User: The target is a polymerase beta nucleotidyltransferase domain-containing protein from the Parcubacteria group. Its helical site mixes greasy side chains with charged ones, so how does a minibinder cover the former without stranding the latter away from water?

Target sequence: MEQSDITIIAKSVAKVLRNHEEVLFGYVFGSAATGKRRKGSDVDIAVYLAPERRSEFFDIRLKLLEQLTRTLSKEADVVVLNTASPFLRYVALREGVLAFERSPETRIDFELKALNEYFDYQPVLKQYRARLATPL

Starting binder: QVDWPDFSRRNPAGPAIYLVWQWFLETGNEKYGRAALQLIERLRERHPDPDVEELHELFRRELARAEQ

Predicted starting complex, target first:
């Protein structure tokens, strides 16, 4: 998958996200970010929302999903990073392409926290994967 | 003089550590210098790597200078 395709998607995503004041930053991630496509390709968008709007996250997610699906002319999925699992947060920062941010410090704080959480679980995960790599 | 693209290929946390460290350098905000140092120390505990040792020394030195 070409890198230019992800750049075009990220620009389109940014146009939507910047019109939503509650969105502090967003990534394009998943198969769209990696360029690997099989069937029923979707665009995965991860957003970090203003924490004080927590009671509205479900509604905000649905509004973003509607607008992004329309703008991209593709099936989109929207993940709210504020409540995502540590694993999903780590995947978003590792594989994600930054599409939009209002302040670098907000995103940097998120990535710092997500990485520290990943390190907190990494010894357990590493031992688990090593056992799976050895014949079961 | 760490080759950050190569380091990042060997260490999935590399890009995030680079980002945090660069933000410290750009702003002087010691919170991020300490955070980057902590991250490199956590990576250092997991496996030997000459670049991790070099970054650890660099981060400690530059942070100590900034805290003066």
């Amino acid at each position: 998958m070409e890198q230019s395709d992800i750049t075009i998607i990220a620009k389109s995503v940014a146009k939507v996200l910047r019109n939503h004041e509650e969105v502090l930053f967003g990534y394009v991630f998943g198969s769209a970010a990696t360029g690997k496509r099989r069937k029923g390709s979707d665009v995965d968008i991860a957003v970090y929302l203003a924490p004080e709007r927590r009671s509205e996250f479900f509604d905000i997610r649905l509004k973003l999903l509607e607008q992004l699906t329309r703008t991209l002319s593709k099936e989109a999925d929207v993940v709210v990073l504020n409540t995502a699992s540590p694993f999903l947060r780590y995947v978003a920062l590792r594989e994600g392409v930054l599409a939009f941010e209002r302040s670098p410090e907000t995103r940097i704080d998120f990535e710092l926290k997500a990485l520290n959480e990943y390190f907190d679980y990494q010894p357990v995960l590493k031992q688990y994967r090593a056992r799976l790599a050895t014949p079961l | 003089q760490v080759d950050w693209p190569d380091f990042s290929r060997r260490n999935p946390a590399g890009p995030a550590i680079y980002l945090v460290w660069q933000w410290f350098l750009e702003t002087g905000n010691e919170k991020y210098g300490r955070a980057a140092l902590q991250l490199i120390e956590r990576l250092r505990e997991r496996h030997p790597d000459p670049d991790v040792e070099e970054l650890h020394e660099l981060f400690r030195r530059e942070l100590a200078r900034a805290e003066q």

Expert: It needs nonpolar groups that fit the surface and polar partners for the charges it covers. All structures and binding changes here come from computer prediction, with nothing measured in a lab.

At the start, binder Ala13, Leu19 and Trp23 on helix 2 and Tyr32, Ala35 and Leu39 on helix 3 cover a strip including target Ile108, Leu112, Leu115 and Phe119. Binder Lys31 and Arg42 pair with target aspartates. Residues numbered 90 and above always belong to the target. Each round is compared with the baseline, the best design so far.

User: What does Glu67Gln do, on helix 4?

Expert: It is predicted to be harmless, ranking about level with the baseline, which stays. Neither side chain keeps a steady contact with the target, so removing this charge probably goes unnoticed at the interface.

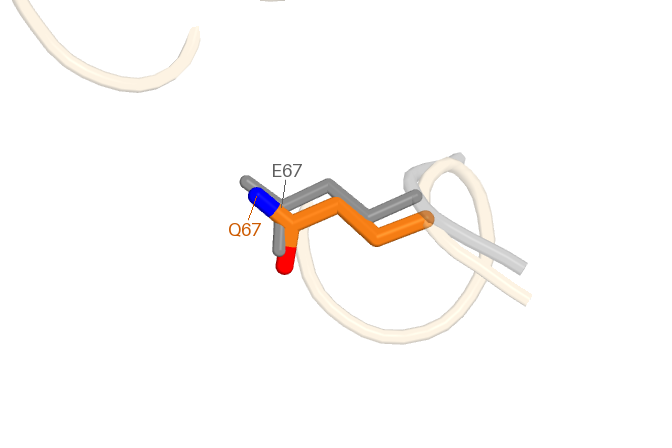
Glu67Gln, with no target residue near enough to draw; close-ups show the old side chain in gray, the new in orange and target residues in blue. In every panel, a dashed line is a polar contact in that particular model; a bond that most other predictions lack is treated as absent in the text.

User: And Arg42Ser+Arg46Val, on helix 3?

Expert: The pair is predicted to be very harmful and is dropped. Arg42 hydrogen-bonds to the side chain and backbone of target Asn116, lies against Phe119 and forms a salt bridge with Asp120. Arg46 touches Phe119 and hydrogen-bonds to its backbone. The variant has no reliable placement. Serine and valine lack arginine's reach and charge, though their effects cannot be separated here.

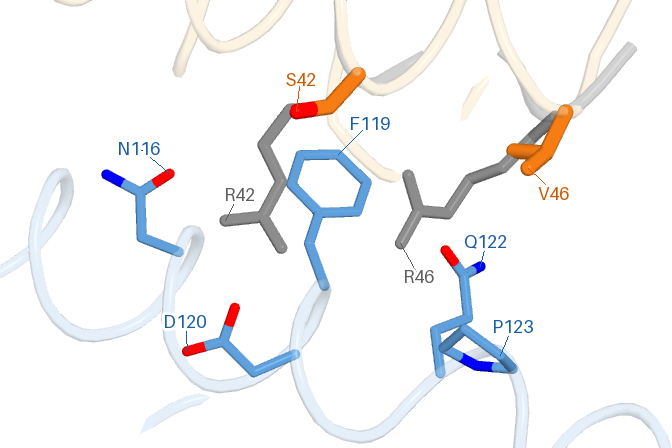
Arg42Ser+Arg46Val overlaid on the earlier pose, near target Asn116, Phe119 and Asp120.

User: What about Arg42His alone?

Expert: This too is predicted to be very harmful, with no trustworthy binding arrangement, so Arg42 stays. Histidine can form hydrogen bonds, but it is shorter and mostly neutral. It probably cannot serve target Asn116 and Asp120 together as arginine's charged tip does.

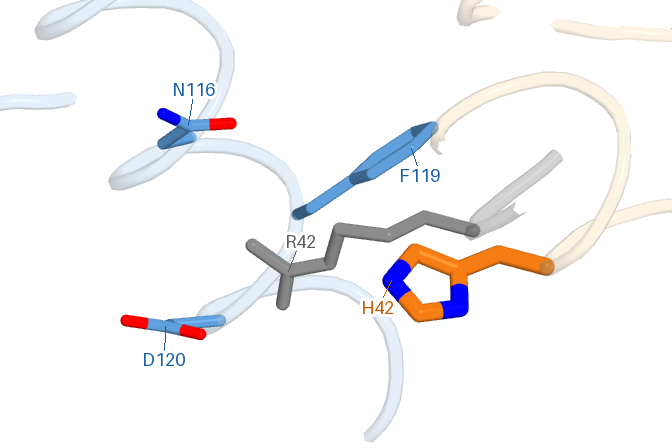
Arg42His beside target Asn116, Phe119 and Asp120.

User: How does Leu19Phe fare, on helix 2?

Expert: It is predicted to be harmful, though less severely, and is not kept. Leucine rests against target Ile108, whereas phenylalanine only grazes it. Meanwhile, the hydrogen bond to target Glu105 passes from binder Trp23 to Tyr32. The flat ring seems to fit less well and unsettle its neighbours, so a larger hydrophobic group need not bring more contact.

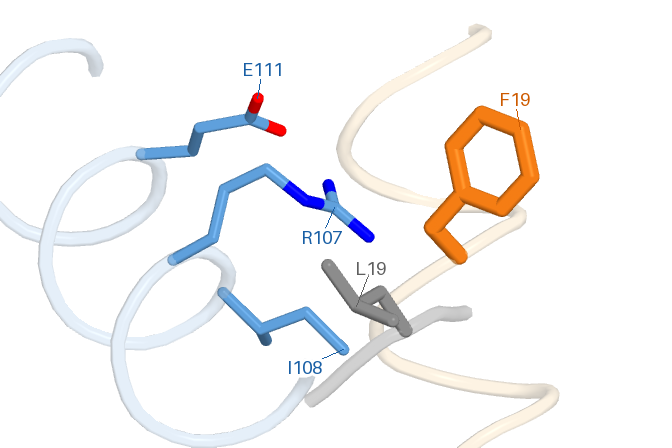
Leu19Phe with target Arg107, Ile108 and Glu111.

User: What happens with Tyr32Leu, on helix 3?

Expert: The replacement is predicted to be very harmful, leaving the baseline as it is. Tyrosine lies against target Glu105, Ile108 and Asp109 and hydrogen-bonds to Asp109. With leucine, the binder's position becomes uncertain. A ring tipped with a hydroxyl plausibly suits this partly greasy, partly acidic patch better than a plain hydrocarbon.

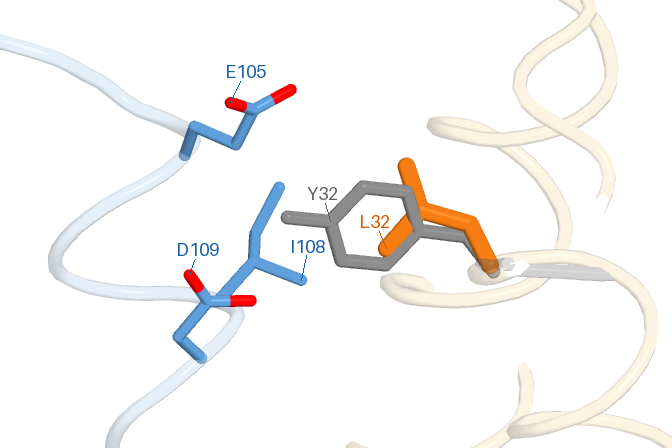
Tyr32Leu overlaid on the earlier pose, with target Glu105, Ile108 and Asp109.

User: And its neighbour, Lys31Met?

Expert: It is predicted to be very harmful, and Lys31 stays. Lysine forms a salt bridge with target Asp109, while the methionine variant finds no convincing pose. Methionine is similarly long and flexible but neutral, which suggests that the charge is what matters.

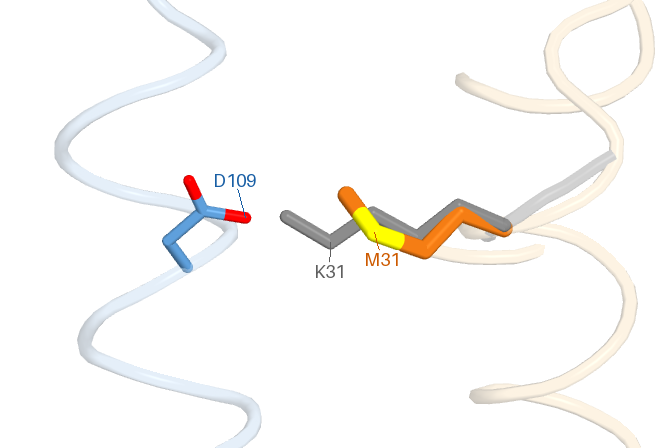
Lys31Met overlaid on the earlier pose, beside target Asp109.

User: What comes of Pro12Ala+Leu39Met, in the loop before helix 2 and on helix 3?

Expert: Together they are predicted to be very helpful, and this becomes the baseline. Pro12 only brushes target Tyr90, whereas Ala12 sits against Gln122. Leu39 touches target Leu112, Leu115 and Phe119, while Met39 exchanges the Leu112 contact for Asn116.

The whole binder shifts. Ala13 moves from target Leu115 to Phe119, Ile17 joins it there, and Pro15 meets Tyr90. Leu19 leaves target Ile108 for Tyr90, Leu93, Arg94 and Leu115. Trp23 leaves Pro104 and now lies against Leu93, Glu111 and Leu115. Unbranched methionine may allow this new seating, but this round alone cannot credit either replacement.

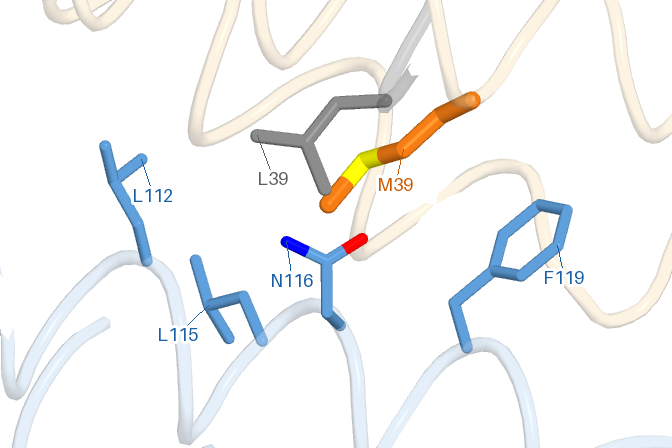
Leu39Met among target Leu112, Leu115, Asn116 and Phe119.

User: From there, what does Leu19Trp+Met39Ile do?

Expert: It is predicted to be very harmful and is discarded. Leu19's contacts around target Leu93 and Met39's around Phe119 give way to an unresolved pose. Tryptophan may be too bulky, or isoleucine, branched next to the backbone, too short and stiff. Either could be responsible.

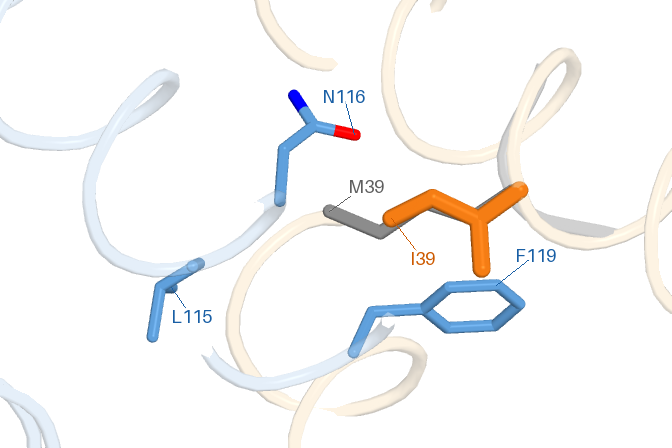
Met39Ile overlaid on the earlier pose, with target Leu115, Asn116 and Phe119.

User: How about Trp23Tyr+Arg46His?

Expert: This combination is predicted to be very harmful, so the baseline holds. Trp23 spans target Leu93, Glu111 and Leu115, while Arg46 now only skims Phe119 and Pro123. The variant cannot be placed reliably. The smaller ring at 23 is the likelier cause, given tryptophan's fuller contact, but the pair does not establish that.

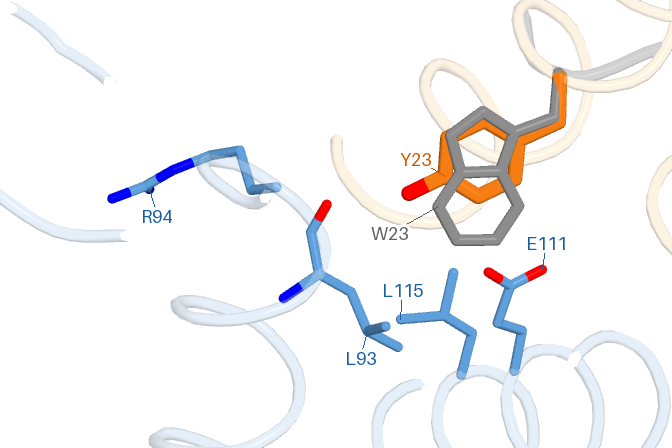
Trp23Tyr overlaid on the earlier pose, with target Leu93, Arg94, Glu111 and Leu115.

User: And Ala35Gln+Arg42Leu, both on helix 3?

Expert: They are predicted to be very harmful and are not adopted. Ala35 sits against target Leu112, and Arg42 engages Asn116, Phe119 and Asp120. The variant takes a different pose, with Gln35 hydrogen-bonding to Glu111 and the backbone of Leu93, and Leu42 lying against Glu105 and Ile108. These new contacts apparently do not make up for the old arrangement.

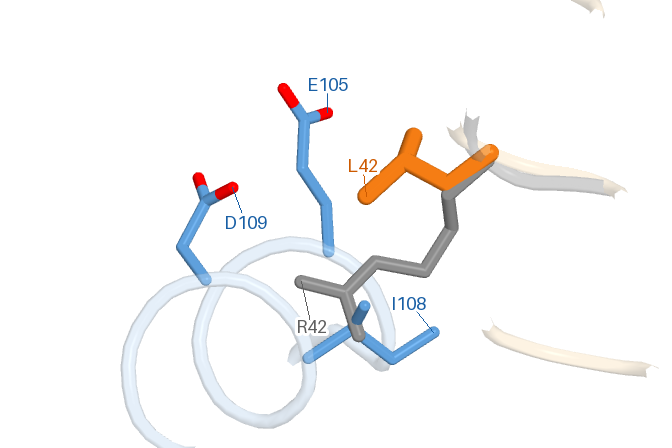
Arg42Leu with the old binder overlaid on the new pose, near target Glu105, Ile108 and Asp109.

User: What does Met39Leu do?

Expert: Restoring leucine is predicted to be very harmful, so Met39 stays. Methionine's fit against target Leu115, Asn116 and Phe119 is replaced by no dependable pose. This variant is the starting binder with only Pro12Ala, so the alanine alone does not deliver the earlier gain. Methionine's longer, flexible chain probably reaches where forked leucine cannot.

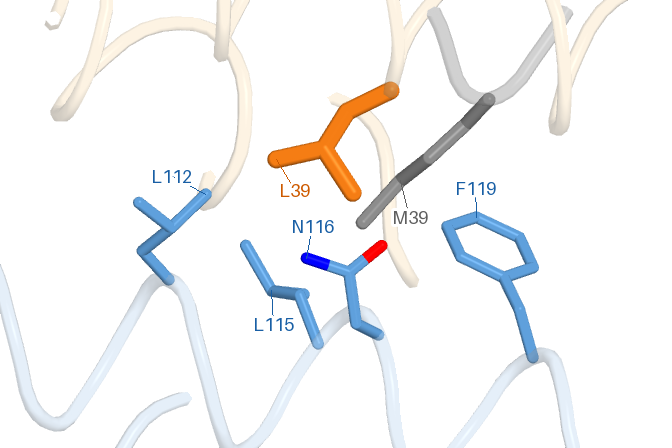
Met39Leu among target Leu112, Leu115, Asn116 and Phe119.

User: What is the result of Arg42Tyr?

Expert: It is predicted to be very harmful, with the binding geometry left in doubt, and Arg42 is retained. Tyrosine could in principle lie against target Phe119 and hydrogen-bond to Asn116, but it cannot form a salt bridge with Asp120. As with histidine, the likely shortfall is a positive charge on a long, flexible arm.

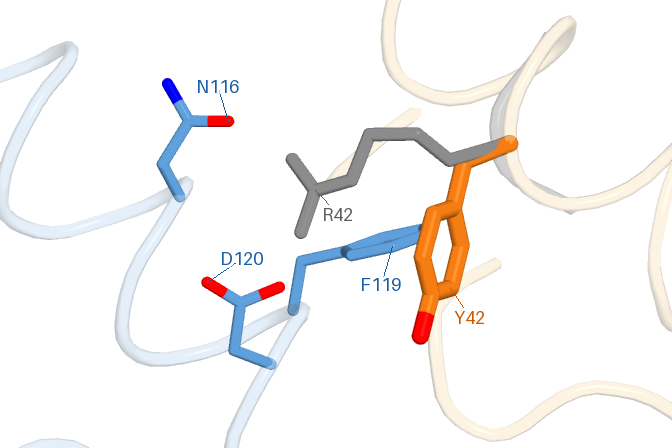
Arg42Tyr overlaid on the earlier pose, with target Asn116, Phe119 and Asp120.

User: And Ala13Trp+Val20Leu, on helix 2?

Expert: These replacements are predicted to be very harmful and are set aside. Ala13 touches target Phe119, and Val20 touches Leu112 and Leu115. With both enlarged, no clear pose emerges. Extra bulk may hold the helix off the surface, though either change could be the cause.

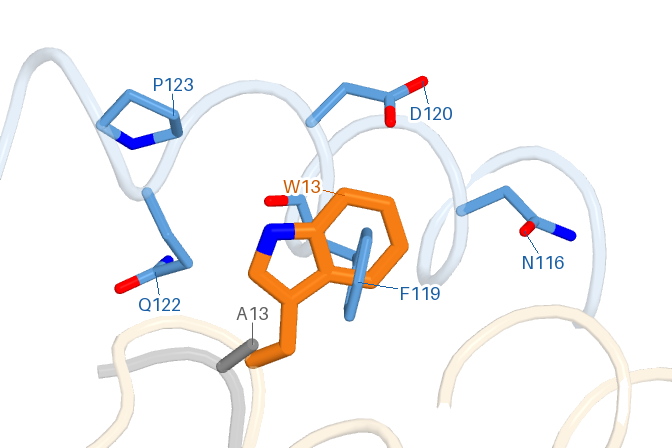
Ala13Trp overlaid on the earlier pose, near target Phe119, Gln122 and Pro123.

User: How does Ala35Leu turn out?

Expert: Leucine is predicted to be very harmful here, so alanine stays. Its methyl group already meets target Leu112, and the larger variant has no settled placement. There is probably room only for a small side chain, which would also fit the result for the pair containing Gln35.

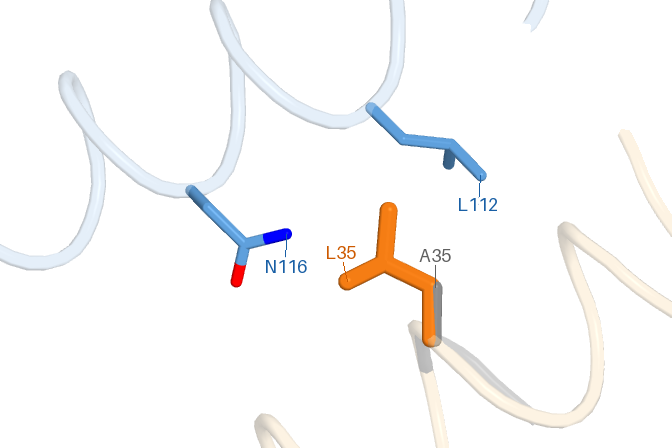
Ala35Leu overlaid on the earlier pose, beside target Leu112 and Asn116.

User: What about Ala12Ile+Tyr32Val?

Expert: The pair is predicted to be very harmful, and the baseline stands. Ala12 touches target Gln122. In the shifted pose, Tyr32 hydrogen-bonds to Arg107 and Glu111 while covering Ile108 and Leu112. The variant's pose is uncertain. Valine lacks the ring and hydroxyl, as leucine does at 32, which could explain the loss, but Ile12 may contribute.

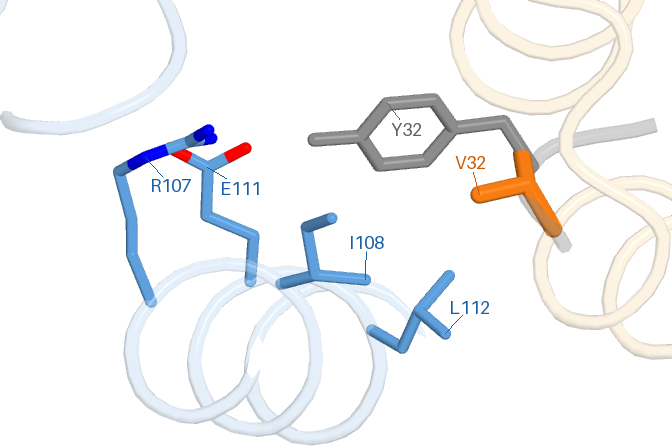
Tyr32Val with target Arg107, Ile108, Glu111 and Leu112.

User: And Leu19Ala+Leu43Phe, on helices 2 and 3?

Expert: This is predicted to be very harmful and is not carried forward. Leu19 nestles among target Tyr90, Leu93, Arg94 and Leu115, while Leu43 only brushes Phe119. No credible pose remains after the changes. Alanine would leave much of that patch uncovered, although crowding by Phe43 is also possible.

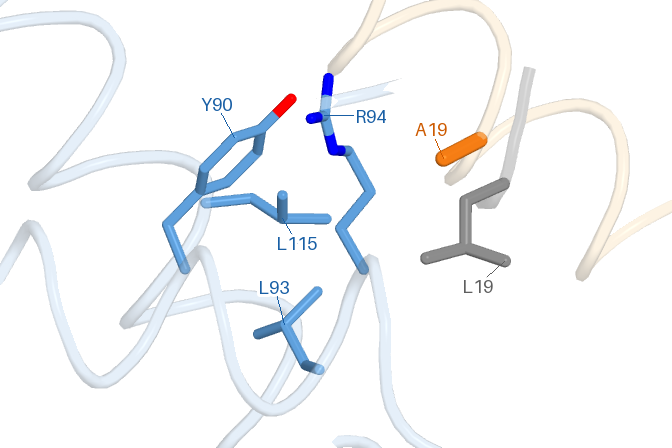
Leu19Ala with target Tyr90, Leu93, Arg94 and Leu115.

User: What do Ala16Leu+Ala35Arg do, on those same helices?

Expert: They are predicted to be very harmful, so both alanines stay. Ala16 lightly touches target Leu115, Tyr118 and Phe119, Ala35 meets Leu112, and the variant cannot be positioned with confidence. Arginine probably crowds position 35 as leucine seems to, so this says little about Leu16 itself.

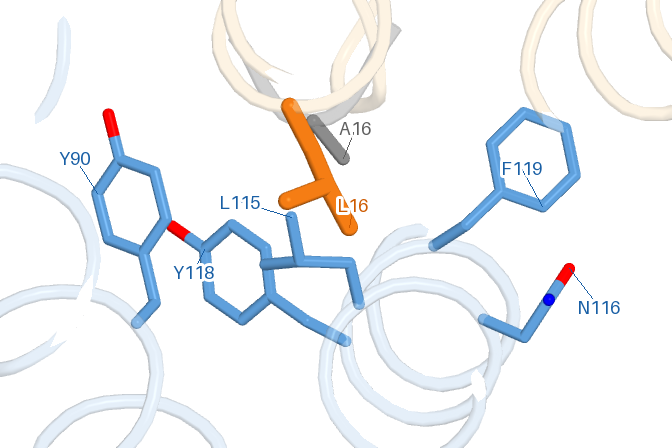
Ala16Leu overlaid on the earlier pose, near target Leu115, Tyr118 and Phe119.

User: What about Trp23Tyr by itself?

Expert: Alone it is predicted to be very harmful, and Trp23 is kept. The variant again lacks a reliable pose, so this replacement is enough for a large loss without Arg46His. Tyrosine's single ring probably cannot cover target Leu93, Glu111 and Leu115 as tryptophan's broad double ring does.

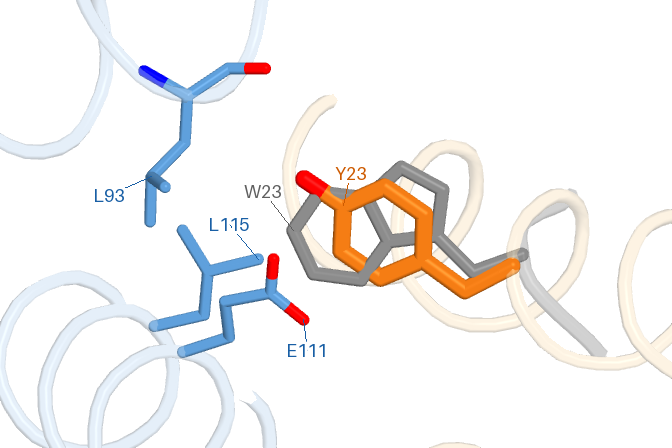
Trp23Tyr overlaid on the earlier pose, with target Leu93, Glu111 and Leu115.

User: And Ala12Pro, in the loop?

Expert: Restoring proline is predicted to be helpful, a clear gain that makes this the baseline. Alanine touches target Gln122, whereas proline reaches Lys126 as well, and binder Leu43 now settles against Phe119. The ring offers more surface and may steady the loop. The large earlier gain therefore traces to Leu39Met.

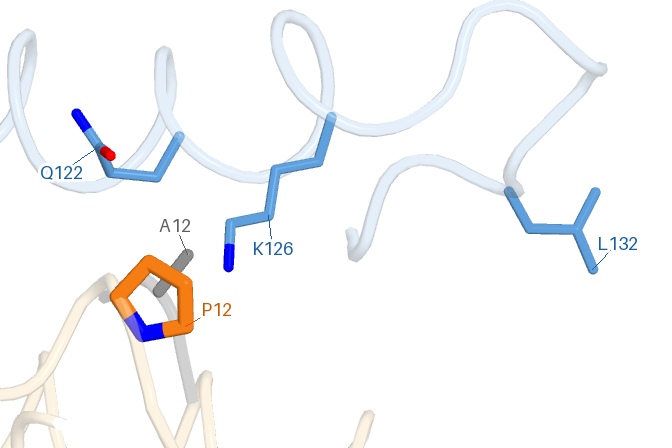
Ala12Pro with target Gln122, Lys126 and Leu132.

User: Which design is best overall, and what does this target want?

Expert: The best is the starting binder with Leu39Met alone, predicted to be far better than the start and to have a confidently modelled interface.

Final binder: QVDWPDFSRRNPAGPAIYLVWQWFLETGNEKYGRAALQMIERLRERHPDPDVEELHELFRRELARAEQ

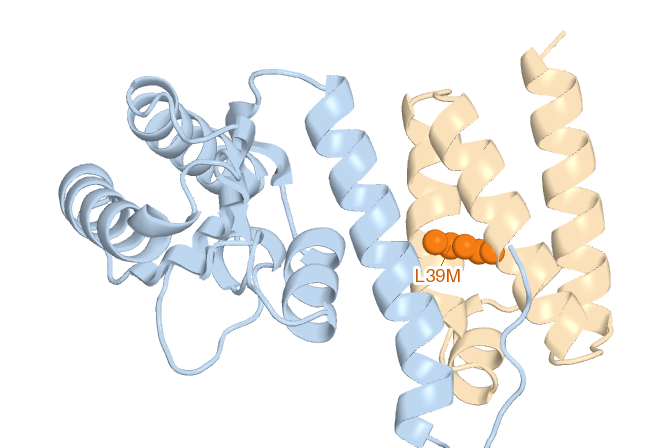
The final complex, with the target in pale blue, the binder in pale orange and the changed side chain, Met39, as orange spheres.

The predictions favor a hydrophobic centre over target Leu93, Leu112, Leu115 and Phe119. On the binder, that means flexible methionine at 39, broad tryptophan at 23 and small alanine at 35. Leu19 and Val20 fill out the centre, and Ala13, Ile17, Leu43 and Arg46 surround target Phe119, though their individual roles are less certain.

Around that centre, the predictions favor matched polar groups: Lys31 for target Asp109, Arg42 for Asn116 and Asp120, and Tyr32 for Arg107 and Glu111. In the loop, proline at 12 is preferred to alanine against target Gln122 and Lys126.

They argue against removing the positive charge at 31 or 42, trading Tyr32 for an aliphatic residue, shrinking Trp23, enlarging Ala35 or putting a branched chain at 39. Added bulk on helix 2 also fares poorly, although mostly in paired replacements.